Scientist: The target is the HTH-type transcriptional repressor KstR2 from Micrococcaceae, and the binder is a 118-residue nanobody.

Target sequence: MAIRGSYAKGIAKRAEILDVALEVFATEGYRGTSLRKVASLCNLSLAGVMHYFESKEDLLVQILRRRDDANTIAGTTEEQEDAFAAALGRGPSEPGLVALYVTMAAAAANPEHPAAAYFQERNAKLMELSVDSYYKDKHQPGAEELDYFRAMARVILAAADGLQLRWLVDPSVDVAGDIKLLTKATRESMSLKLKQWAPASE

Starting design: EVQLVESGGGLVQPGRSLTLSCAASGFTFGLYAMGWYRQAPGKQRELVAAIDSDYKVYADSVKGRFTISRDNAKNSIYLQMNSLRPEDTALYYCARISRRLSDDDDVWGQGTQVTVSS

Backbone model:
């Protein structure tokens, strides 16, 4: 039985901190006391927690990355896309994480903030999933068709962010239902456009 | 059942490169830190690299030469090994890293052999 080295102890403790933070933020939200509670539950000072992260801002972004990792499954691109859509519907049961997500989305406008890289990467992954899922077992699109699809997918991604913000102000907003409606409308629009782009009879 | 299956080992000349892969199954992959360990004959198993989300750590002996990465959609981690040296010769193991202080609850693959010799 090998003795765990200092590198392995460090990564294990960091993972514990993020697991505890995910649970605390899901129930209590992002507040001044939330990080102190995370530290207490990990048997660390706040400074001890911060040892594992570049900054407080980095820690907050890493909580969101942990959430995304928990929502990612191995499988087909349709199954992966469905898993992320299902996670959107769980937002009302995790209001603190919705609030953190929205706060970090606004922070991403500053290119020096850690949220900028996170949202760029996340949006690129979700776009790739959408393209791969839609075009599985379909005719490969030309550049104009693909550009149109990506614009529609981008609108859906932006709407999901905006609807989560609106939900924080007005909890009667049905984020998942409204996104489902928009997705259906964009699929219908895509069907009409495909008739206009149909390749010459082969 | 938790399974970790390594691949990509082989015999290479010094200075060359190899990429190791590990396919995981039987658990929620994205929730665990993962790592590469190695064990040379007569030595204790040692951590080479570990990854949790986008956070990576490396042993000093491989820093700058090896790169760990992961793809949660494929339940896989990778080790890109560049500028290989004879002292990198070892059996390389994929591991799921427990959050405990000891490695008693770590889960290990069967290993893939890397041999670096002229």
């Amino acid at each position: 039985m090998a003795i765990r080295g200092s590198y392995a102890k460090g990564i294990a403790k960091r993972a514990e901190i993020l697991d505890v933070a995910l649970e605390v933020f899901a129930t209590e939200g992002y507040r001044g006391t939330s990080l102190r509670k995370v530290a207490s539950l990990c048997n660390l000072s706040l400074a001890g927690v911060m040892h594992y992260f570049e900054s407080k801002e980095d820690l907050l972004v890493q909580i969101l990355r942990r959430r995304d990792d928990a929502n990612t499954i191995a499988g087909t691109t349709e199954e992966q896309e469905d898993a992320f859509a299902a996670a959107l519907g769980r937002g009302p049961s995790e209001p603190g994480l919705v609030a953190l997500y929205v706060t970090m989305a606004a922070a991403a406008a500053n290119p020096e903030h850690p949220a900028a890289a996170y949202f760029q990467e996340r949006n690129a992954k979700l776009m790739e999933l959408s393209v791969d899922s839609y075009y599985k077992d379909k005719h490969q699109p030309g550049a104009e068709e693909l550009d149109y699809f990506r614009a529609m997918a981008r609108v859906i991604l932006a709407a999901a962010d905006g609807l989560q913000l609106r939900w924080l102000v007005d909890p009667s907003v049905d984020v998942a239902g409204d996104i489902k409606l928009l997705t259906k409308a964009t699929r219908e629009s895509m069907s009409l456009k495909l008739k206009q782009w149909a390749p010459a009879s082969e | 059942e938790v399974q970790l299956v390594e691949s990509g080992g082989g015999l290479v000349q010094p200075g060359r490169s190899l990429t190791l892969s590990c396919a995981a199954s039987g658990f929620t992959f994205g929730l665990y830190a993962m790592g590469w360990y190695r064990q040379a004959p007569g030595k204790q198993r040692e951590l080479v690299a570990a990854i949790d989300s986008d956070y990576k750590v490396y042993a000093d002996s491989v820093k700058g030469r090896f790169t760990i990465s992961r793809d949660n959609a494929k339940n896989s981690i990778y080790l890109q090994m560049n500028s290989l040296r004879p002292e990198d010769t070892a059996l390389y193991y994929c591991a799921r890293i427990s959050r405990r202080l000891s490695d008693d609850d770590d889960v290990w693959g069967q290993g893939t052999q890397v041999t670096v010799s002229s």

How does the design sit on the target?

Colleague: All the structures and binding outcomes here are computed, and none is a laboratory measurement. Numbering runs sequentially along each chain, without an antibody scheme.

The binder's Ala33, Ala50, Asp52, Tyr55 and Ile97 gather around target Ile11. In CDR2, Asp52 and Asp54 form salt bridges with target Arg66 and Arg65, respectively. CDR3 holds target Arg4 through backbone hydrogen bonds and a salt bridge from Asp106, while its Arg99 pairs with target Asp19. Framework residues reach target Tyr7, Asp69, Thr72 and Ala74.

Scientist: What does R99F do in CDR3?

Colleague: This candidate is predicted to bind more weakly than the parent sequence, meaning the best design so far. Arg99 lies against target Asp19 and complements its charge. Phenylalanine cannot form that salt bridge, a likely reason for the decline, though the candidate has no reliable pose to inspect.

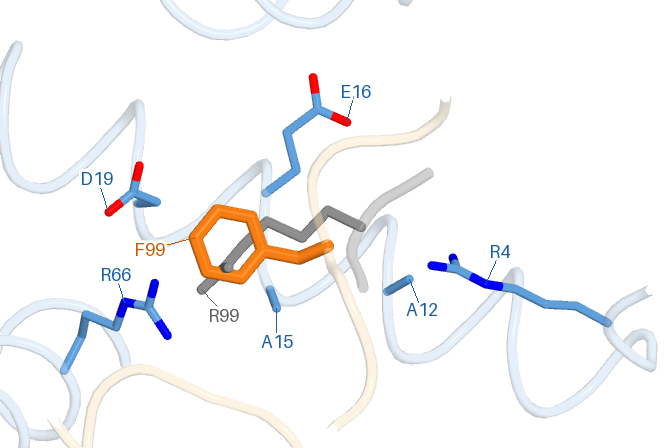
R99F near target Arg4, Ala15, Glu16 and Asp19, with the old side chain gray, the new one orange and target residues blue. These views use one predicted model apiece and draw its polar contacts as dashes; a bond that most other predictions lack is treated as absent in the text.

Scientist: And A50M/D52E, in CDR2?

Colleague: Predicted binding is greatly reduced. Both original residues rest against target Ile11, and binder Asp52 also pairs with target Arg66. The new geometry is uncertain. Since the charge is preserved and both side chains lengthen, crowding is plausible, but either mutation could be responsible.

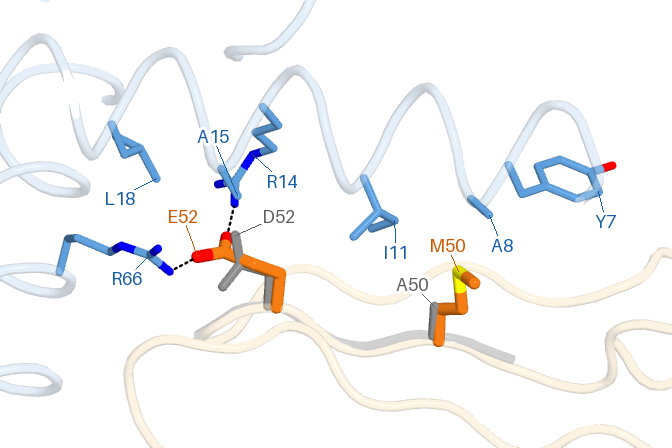
A50M/D52E beside target Tyr7, Ile11, Arg14 and Arg66.

Scientist: How does L31S/A33G fare in CDR1?

Colleague: It underperforms badly in silico and cannot be placed with confidence. In the parent sequence, Leu31 contacts target Ala70 and Ala33 contacts target Ile11. Both mutations remove nonpolar surface, and glycine may also loosen the backbone.

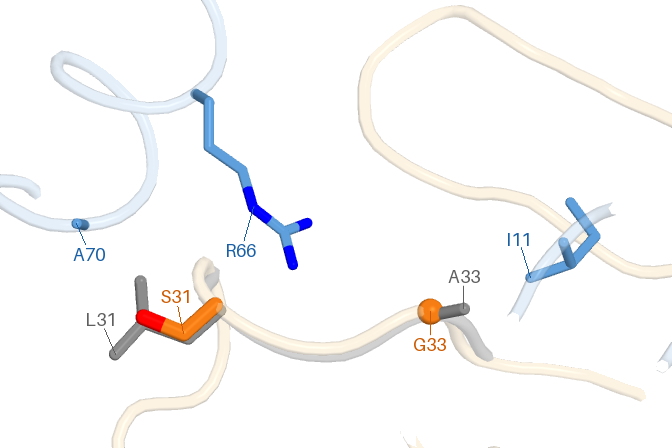
L31S/A33G with target Ile11, Arg66 and Ala70.

Scientist: What about L31S/R100S, spanning CDR1 and CDR3?

Colleague: Predicted binding is improved, and this becomes the parent sequence. Binder Ser31 only grazes target Arg66 and Ala70, while Ser100 keeps the backbone hydrogen bond to target Arg4. The binder also gains a hydrogen bond from Ser98 to target Arg4, a backbone hydrogen bond between Asp60 and target Tyr7, and contact between Asp103 and target Ala2.

Removing a positive charge near target Arg4 may help CDR3 settle, although neither mutation is isolated. L31S is tolerable here, which casts suspicion on A33G in the previous candidate.

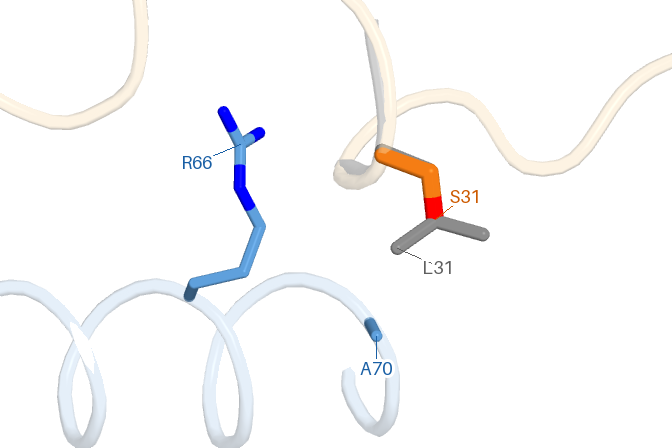
L31S next to target Arg66 and Ala70.

Scientist: What happens with V57F in CDR2?

Colleague: It is predicted to bind more weakly. Valine scarcely reaches target Tyr7 and Ile11, whereas phenylalanine presses against both, and binder Asp52 gains a salt bridge to target Arg14. However, binder Leu47 loses its packing against target Tyr7, as do binder Asp52 and Tyr55 against target Ile11. The ring seems to displace useful neighbours.

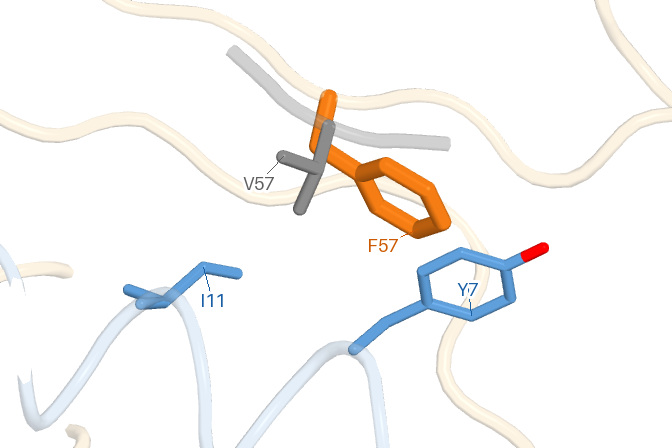
V57F alongside target Tyr7 and Ile11.

Scientist: And A59V/L101P, in CDR2 and CDR3?

Colleague: This pair outperforms the parent sequence in silico, and both mutations carry forward. Binder Val59 sits against target Tyr7, which alanine hardly reaches. Pro101 keeps the backbone hydrogen bond to target Arg4 but gives up leucine's contact with target Lys9. Elsewhere, binder Arg99 gains contact with target Ala15, and Asp60 loses its backbone bond to target Tyr7. Fuller packing or a stiffer loop could explain the gain.

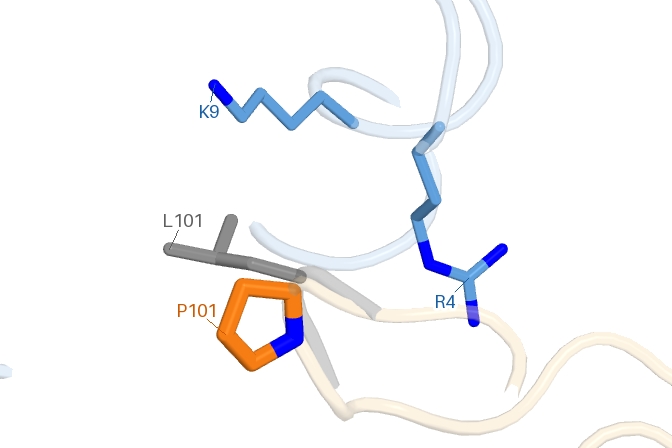
L101P with target Arg4 and Lys9.

Scientist: What comes of R99P/D106A in CDR3?

Colleague: Predicted binding is sharply reduced, with no dependable pose. Binder Arg99 lies along target Ala15 and Glu16 and pairs with target Asp19, while binder Asp106 pairs with target Arg4. Neither replacement can form a salt bridge, and proline might also distort the loop.

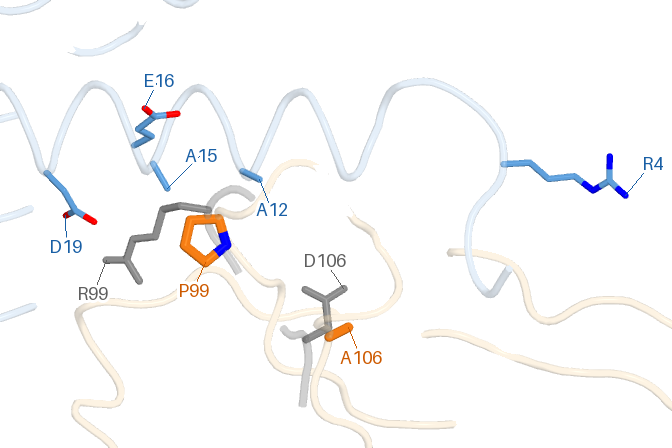
R99P/D106A among target Arg4, Ala15, Glu16 and Asp19.

Scientist: S100R/P101L restores two starting residues. How does it compare?

Colleague: It underperforms in silico, so Ser100 and Pro101 stay. Both positions make backbone hydrogen bonds to target Arg4 before and after, so the contacts don't explain the difference. Repulsion between the restored arginine and target Arg4 is one possibility.

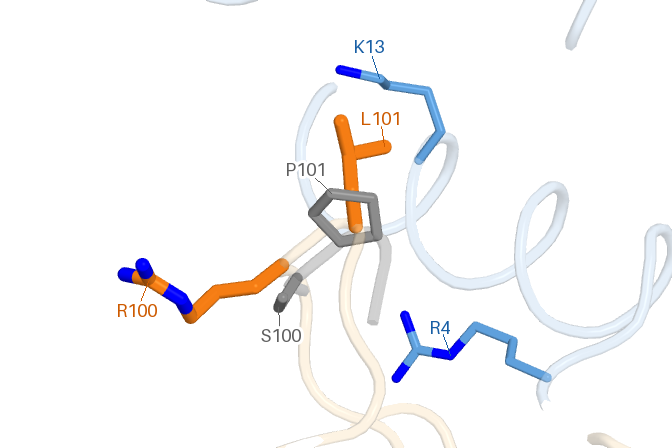
S100R/P101L near target Arg4 and Lys13.

Scientist: What about G30R/S102D, in CDR1 and CDR3?

Colleague: The candidate is predicted to bind far more weakly, and its placement is unresolved. Binder Gly30 skims target Arg66, Asp69 and Ala70, while Ser102 makes a backbone hydrogen bond to target Arg4. Arginine may be too bulky for the glycine site, or aspartate may disturb CDR3 despite its seemingly suitable charge.

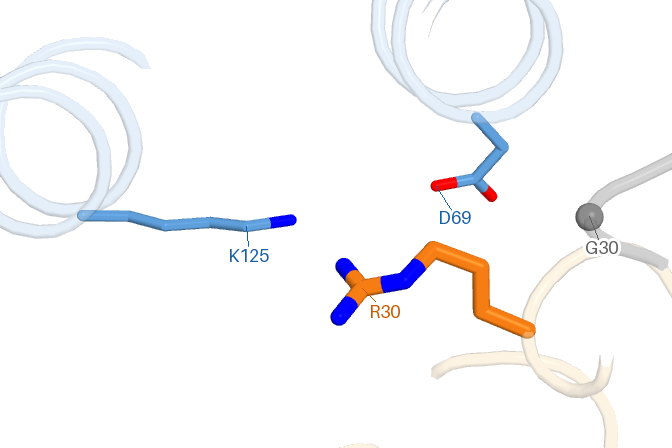
G30R with target Asp69 and Lys125.

Scientist: How does S53K/S98W do, across CDR2 and CDR3?

Colleague: It underperforms by a wide margin in silico. Binder Ser53 hydrogen-bonds to target Asp69, and Ser98 holds target Arg4 through backbone and side chain. Without a trustworthy new pose, the reasons are inferences: lysine brings positive charge toward target Arg65 and Arg66, and tryptophan replaces a small hydroxyl group with a large ring system.

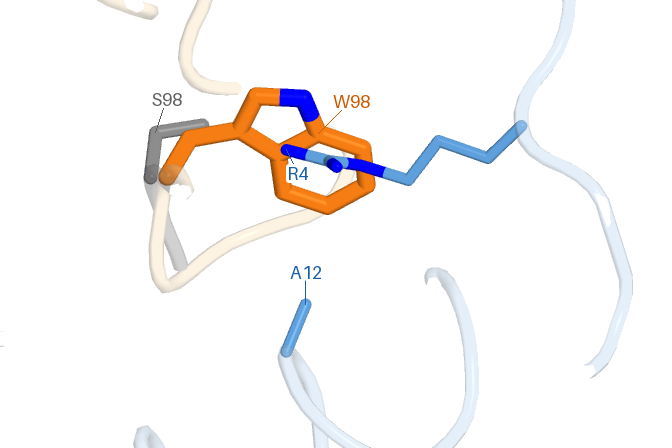
S98W, overlaid on the parent sequence's pose, with target Arg4 and Ala12.

Scientist: And S100E alone, in CDR3?

Colleague: Predicted binding is reduced. Glu100 loses serine's backbone hydrogen bond and merely brushes target Arg4 and Ala12. The backbone bonds from binder Pro101 to target Arg4 and binder Ala73 to target Gly75 also disappear, although Arg99 gains packing against target Asp19. Loop geometry appears to matter more here than offering the target's arginine an opposite charge.

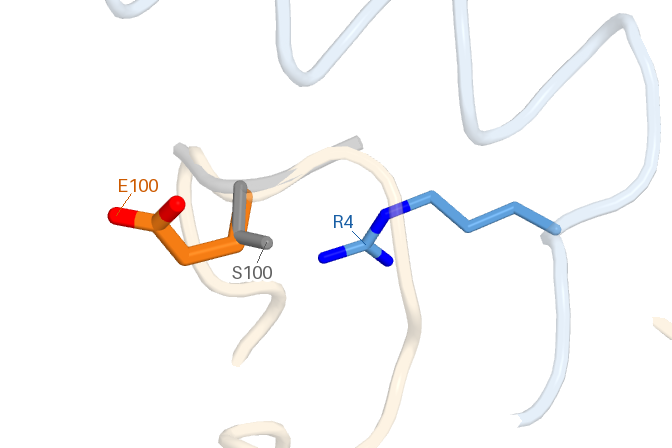
S100E beside target Arg4.

Scientist: What is the effect of G30R/I51F, in CDR1 and CDR2?

Colleague: Predicted binding is much reduced, and no convincing pose emerges. Both original residues are marginal contacts, with binder Ile51 just reaching target Ile11. Added bulk might disrupt the loops themselves. G30R now appears in two steep declines, which makes it suspect without isolating it.

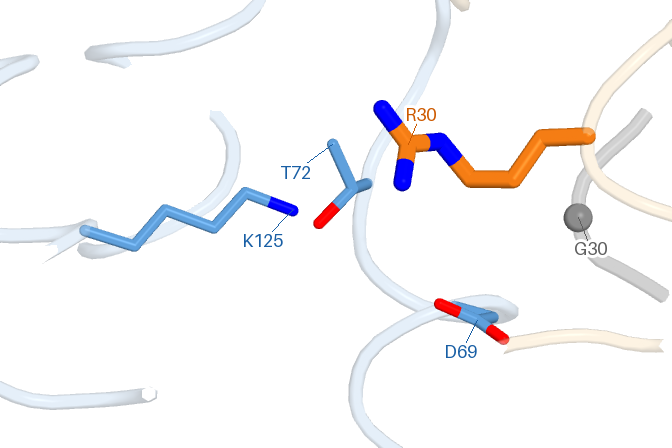
G30R near target Asp69, Thr72 and Lys125.

Scientist: What does D54K do in CDR2?

Colleague: This candidate is predicted to bind much more weakly. Asp54 rests against target Arg65 and forms a salt bridge with it. Lysine's position is uncertain, but reversing the charge probably turns that attraction into repulsion.

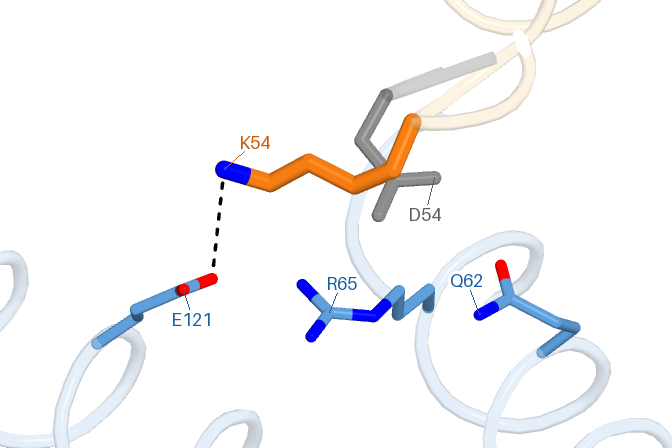
D54K with target Gln62, Arg65 and Glu121.

Scientist: And A50I/S98L, in CDR2 and CDR3?

Colleague: It underperforms severely in silico, leaving no reliable arrangement. Binder Ala50 already meets target Ile11, so isoleucine may overfill the space. Leucine lacks the hydroxyl that Ser98 offers target Arg4. Each position has now been enlarged twice with large losses, though always alongside another mutation.

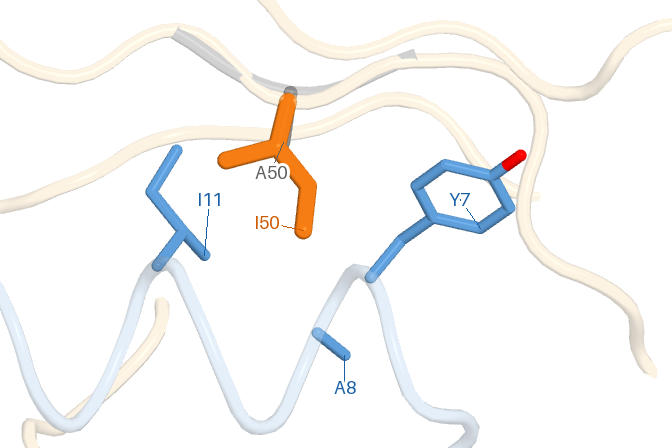
A50I, overlaid on the parent sequence's pose, with target Tyr7, Ala8 and Ile11.

Scientist: How about S53T in CDR2?

Colleague: It is predicted to bind more tightly and becomes the parent sequence. Where serine hydrogen-bonds to target Asp69, threonine bonds to target Arg14 and Gln62 and nestles against target Arg65 and Arg66. Binder Asp52 gains a backbone hydrogen bond to target Arg14, while Pro101 loses its own to target Arg4. Threonine keeps the hydroxyl and adds a methyl group, which plausibly fills space and redirects the hydrogen bonding.

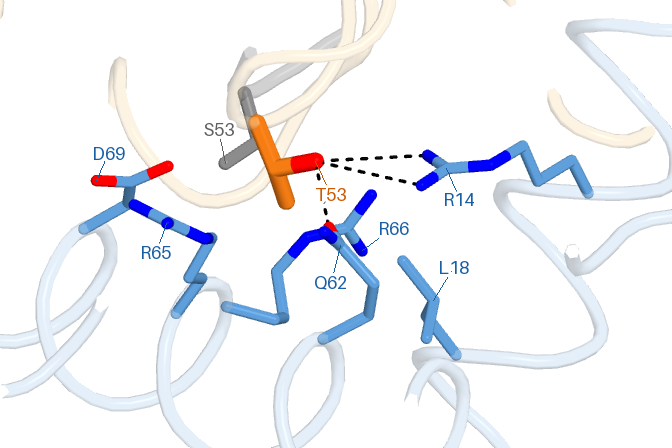
S53T among target Arg14, Gln62, Arg65, Arg66 and Asp69.

Scientist: What happens with I97F/R99K in CDR3?

Colleague: Predicted binding is reduced. Binder Phe97 keeps contact with target Ile11 but trades target Ala12 for Ala8. Lys99 retains the salt bridge to target Asp19 and avoids arginine's close approach to the like-charged target Arg66, yet loses the packing along target Ala15 and Glu16. Binder Asp60 also loses its hydrogen bond to target Tyr7. Keeping the charge pair apparently cannot make up for the altered fit.

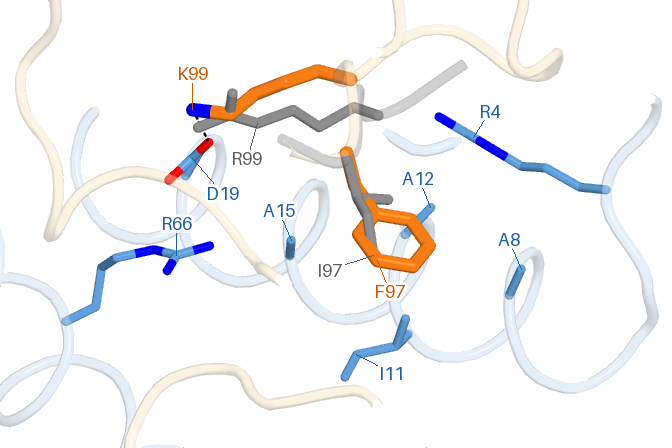
I97F/R99K with target Ala8, Ile11, Ala12, Ala15 and Asp19.

Scientist: And I51T/D54E in CDR2?

Colleague: The pair is predicted to bind far more weakly, with no clear placement. Binder Ile51 has little contact with target Ile11, whereas Asp54 hydrogen-bonds to target Gln62 and pairs with target Arg65. Glutamate may be too long for that arrangement, or threonine may deprive the loop of hydrophobic support.

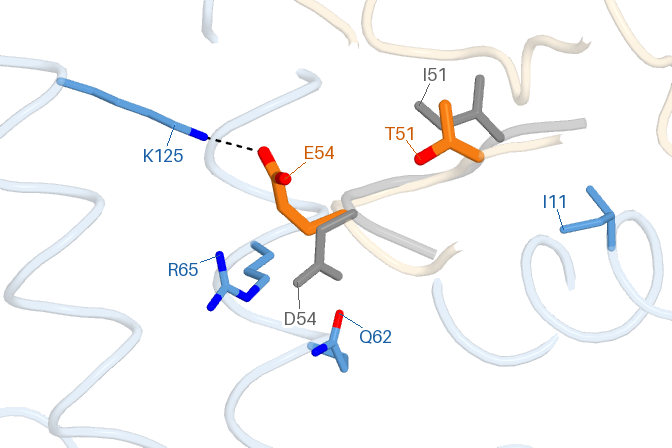
I51T/D54E near target Ile11, Gln62 and Arg65.

Scientist: What does P101L do by itself in CDR3?

Colleague: Predicted binding is essentially unchanged, and the parent sequence keeps proline. Pro101 now only brushes target Arg4. Leucine lightly touches target Arg4 and Lys9, and binder Asp103 gains contact with target Ala2. This hints that A59V and S100R drive the outcomes of the earlier pairs involving position 101, although the background has since changed.

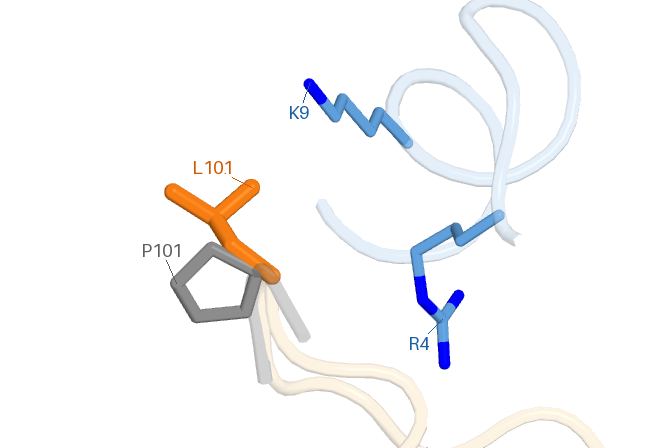
P101L beside target Arg4 and Lys9.

Scientist: Which design is best overall?

Colleague: The one carrying L31S/S53T/A59V/R100S/L101P, which is predicted to bind far more tightly than the start and has a confidently modelled interface.

Final sequence: EVQLVESGGGLVQPGRSLTLSCAASGFTFGSYAMGWYRQAPGKQRELVAAIDTDYKVYVDSVKGRFTISRDNAKNSIYLQMNSLRPEDTALYYCARISRSPSDDDDVWGQGTQVTVSS

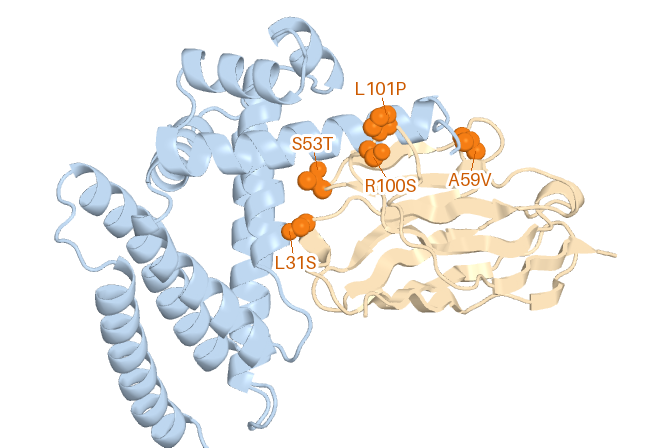
The whole final complex, with the target pale blue, the binder pale orange and side chains that differ from the start as orange spheres.

Scientist: So what does this target want from a binder?

Colleague: The predictions favor snug packing around target Ile11 from binder Ala50, Asp52, Tyr55 and Ile97. Target Tyr7 suits the binder's aliphatic Leu47 and Val59, with a hydrogen bond from Asp60. The target patch of Arg14, Gln62, Arg65 and Arg66 suits short acids at binder positions 52 and 54, with threonine between them. Framework Asn72, Ala73 and Asn75 extend the interface along target residues 69 to 75.

In CDR3, the predictions favor Arg99 opposite target Asp19, and small polar Ser98 and Ser102 plus acidic Asp106 around target Arg4. Serine looks preferable to arginine or glutamate at position 100, while 101 accepts proline or leucine.

They argue against a positive charge at binder position 54 and phenylalanine at 57 or 99. Less certainly, because the evidence comes from paired mutations, they discourage glycine at 33, replacing Ile51, lengthening the CDR2 acids, and adding bulk at 30, 50 or 98.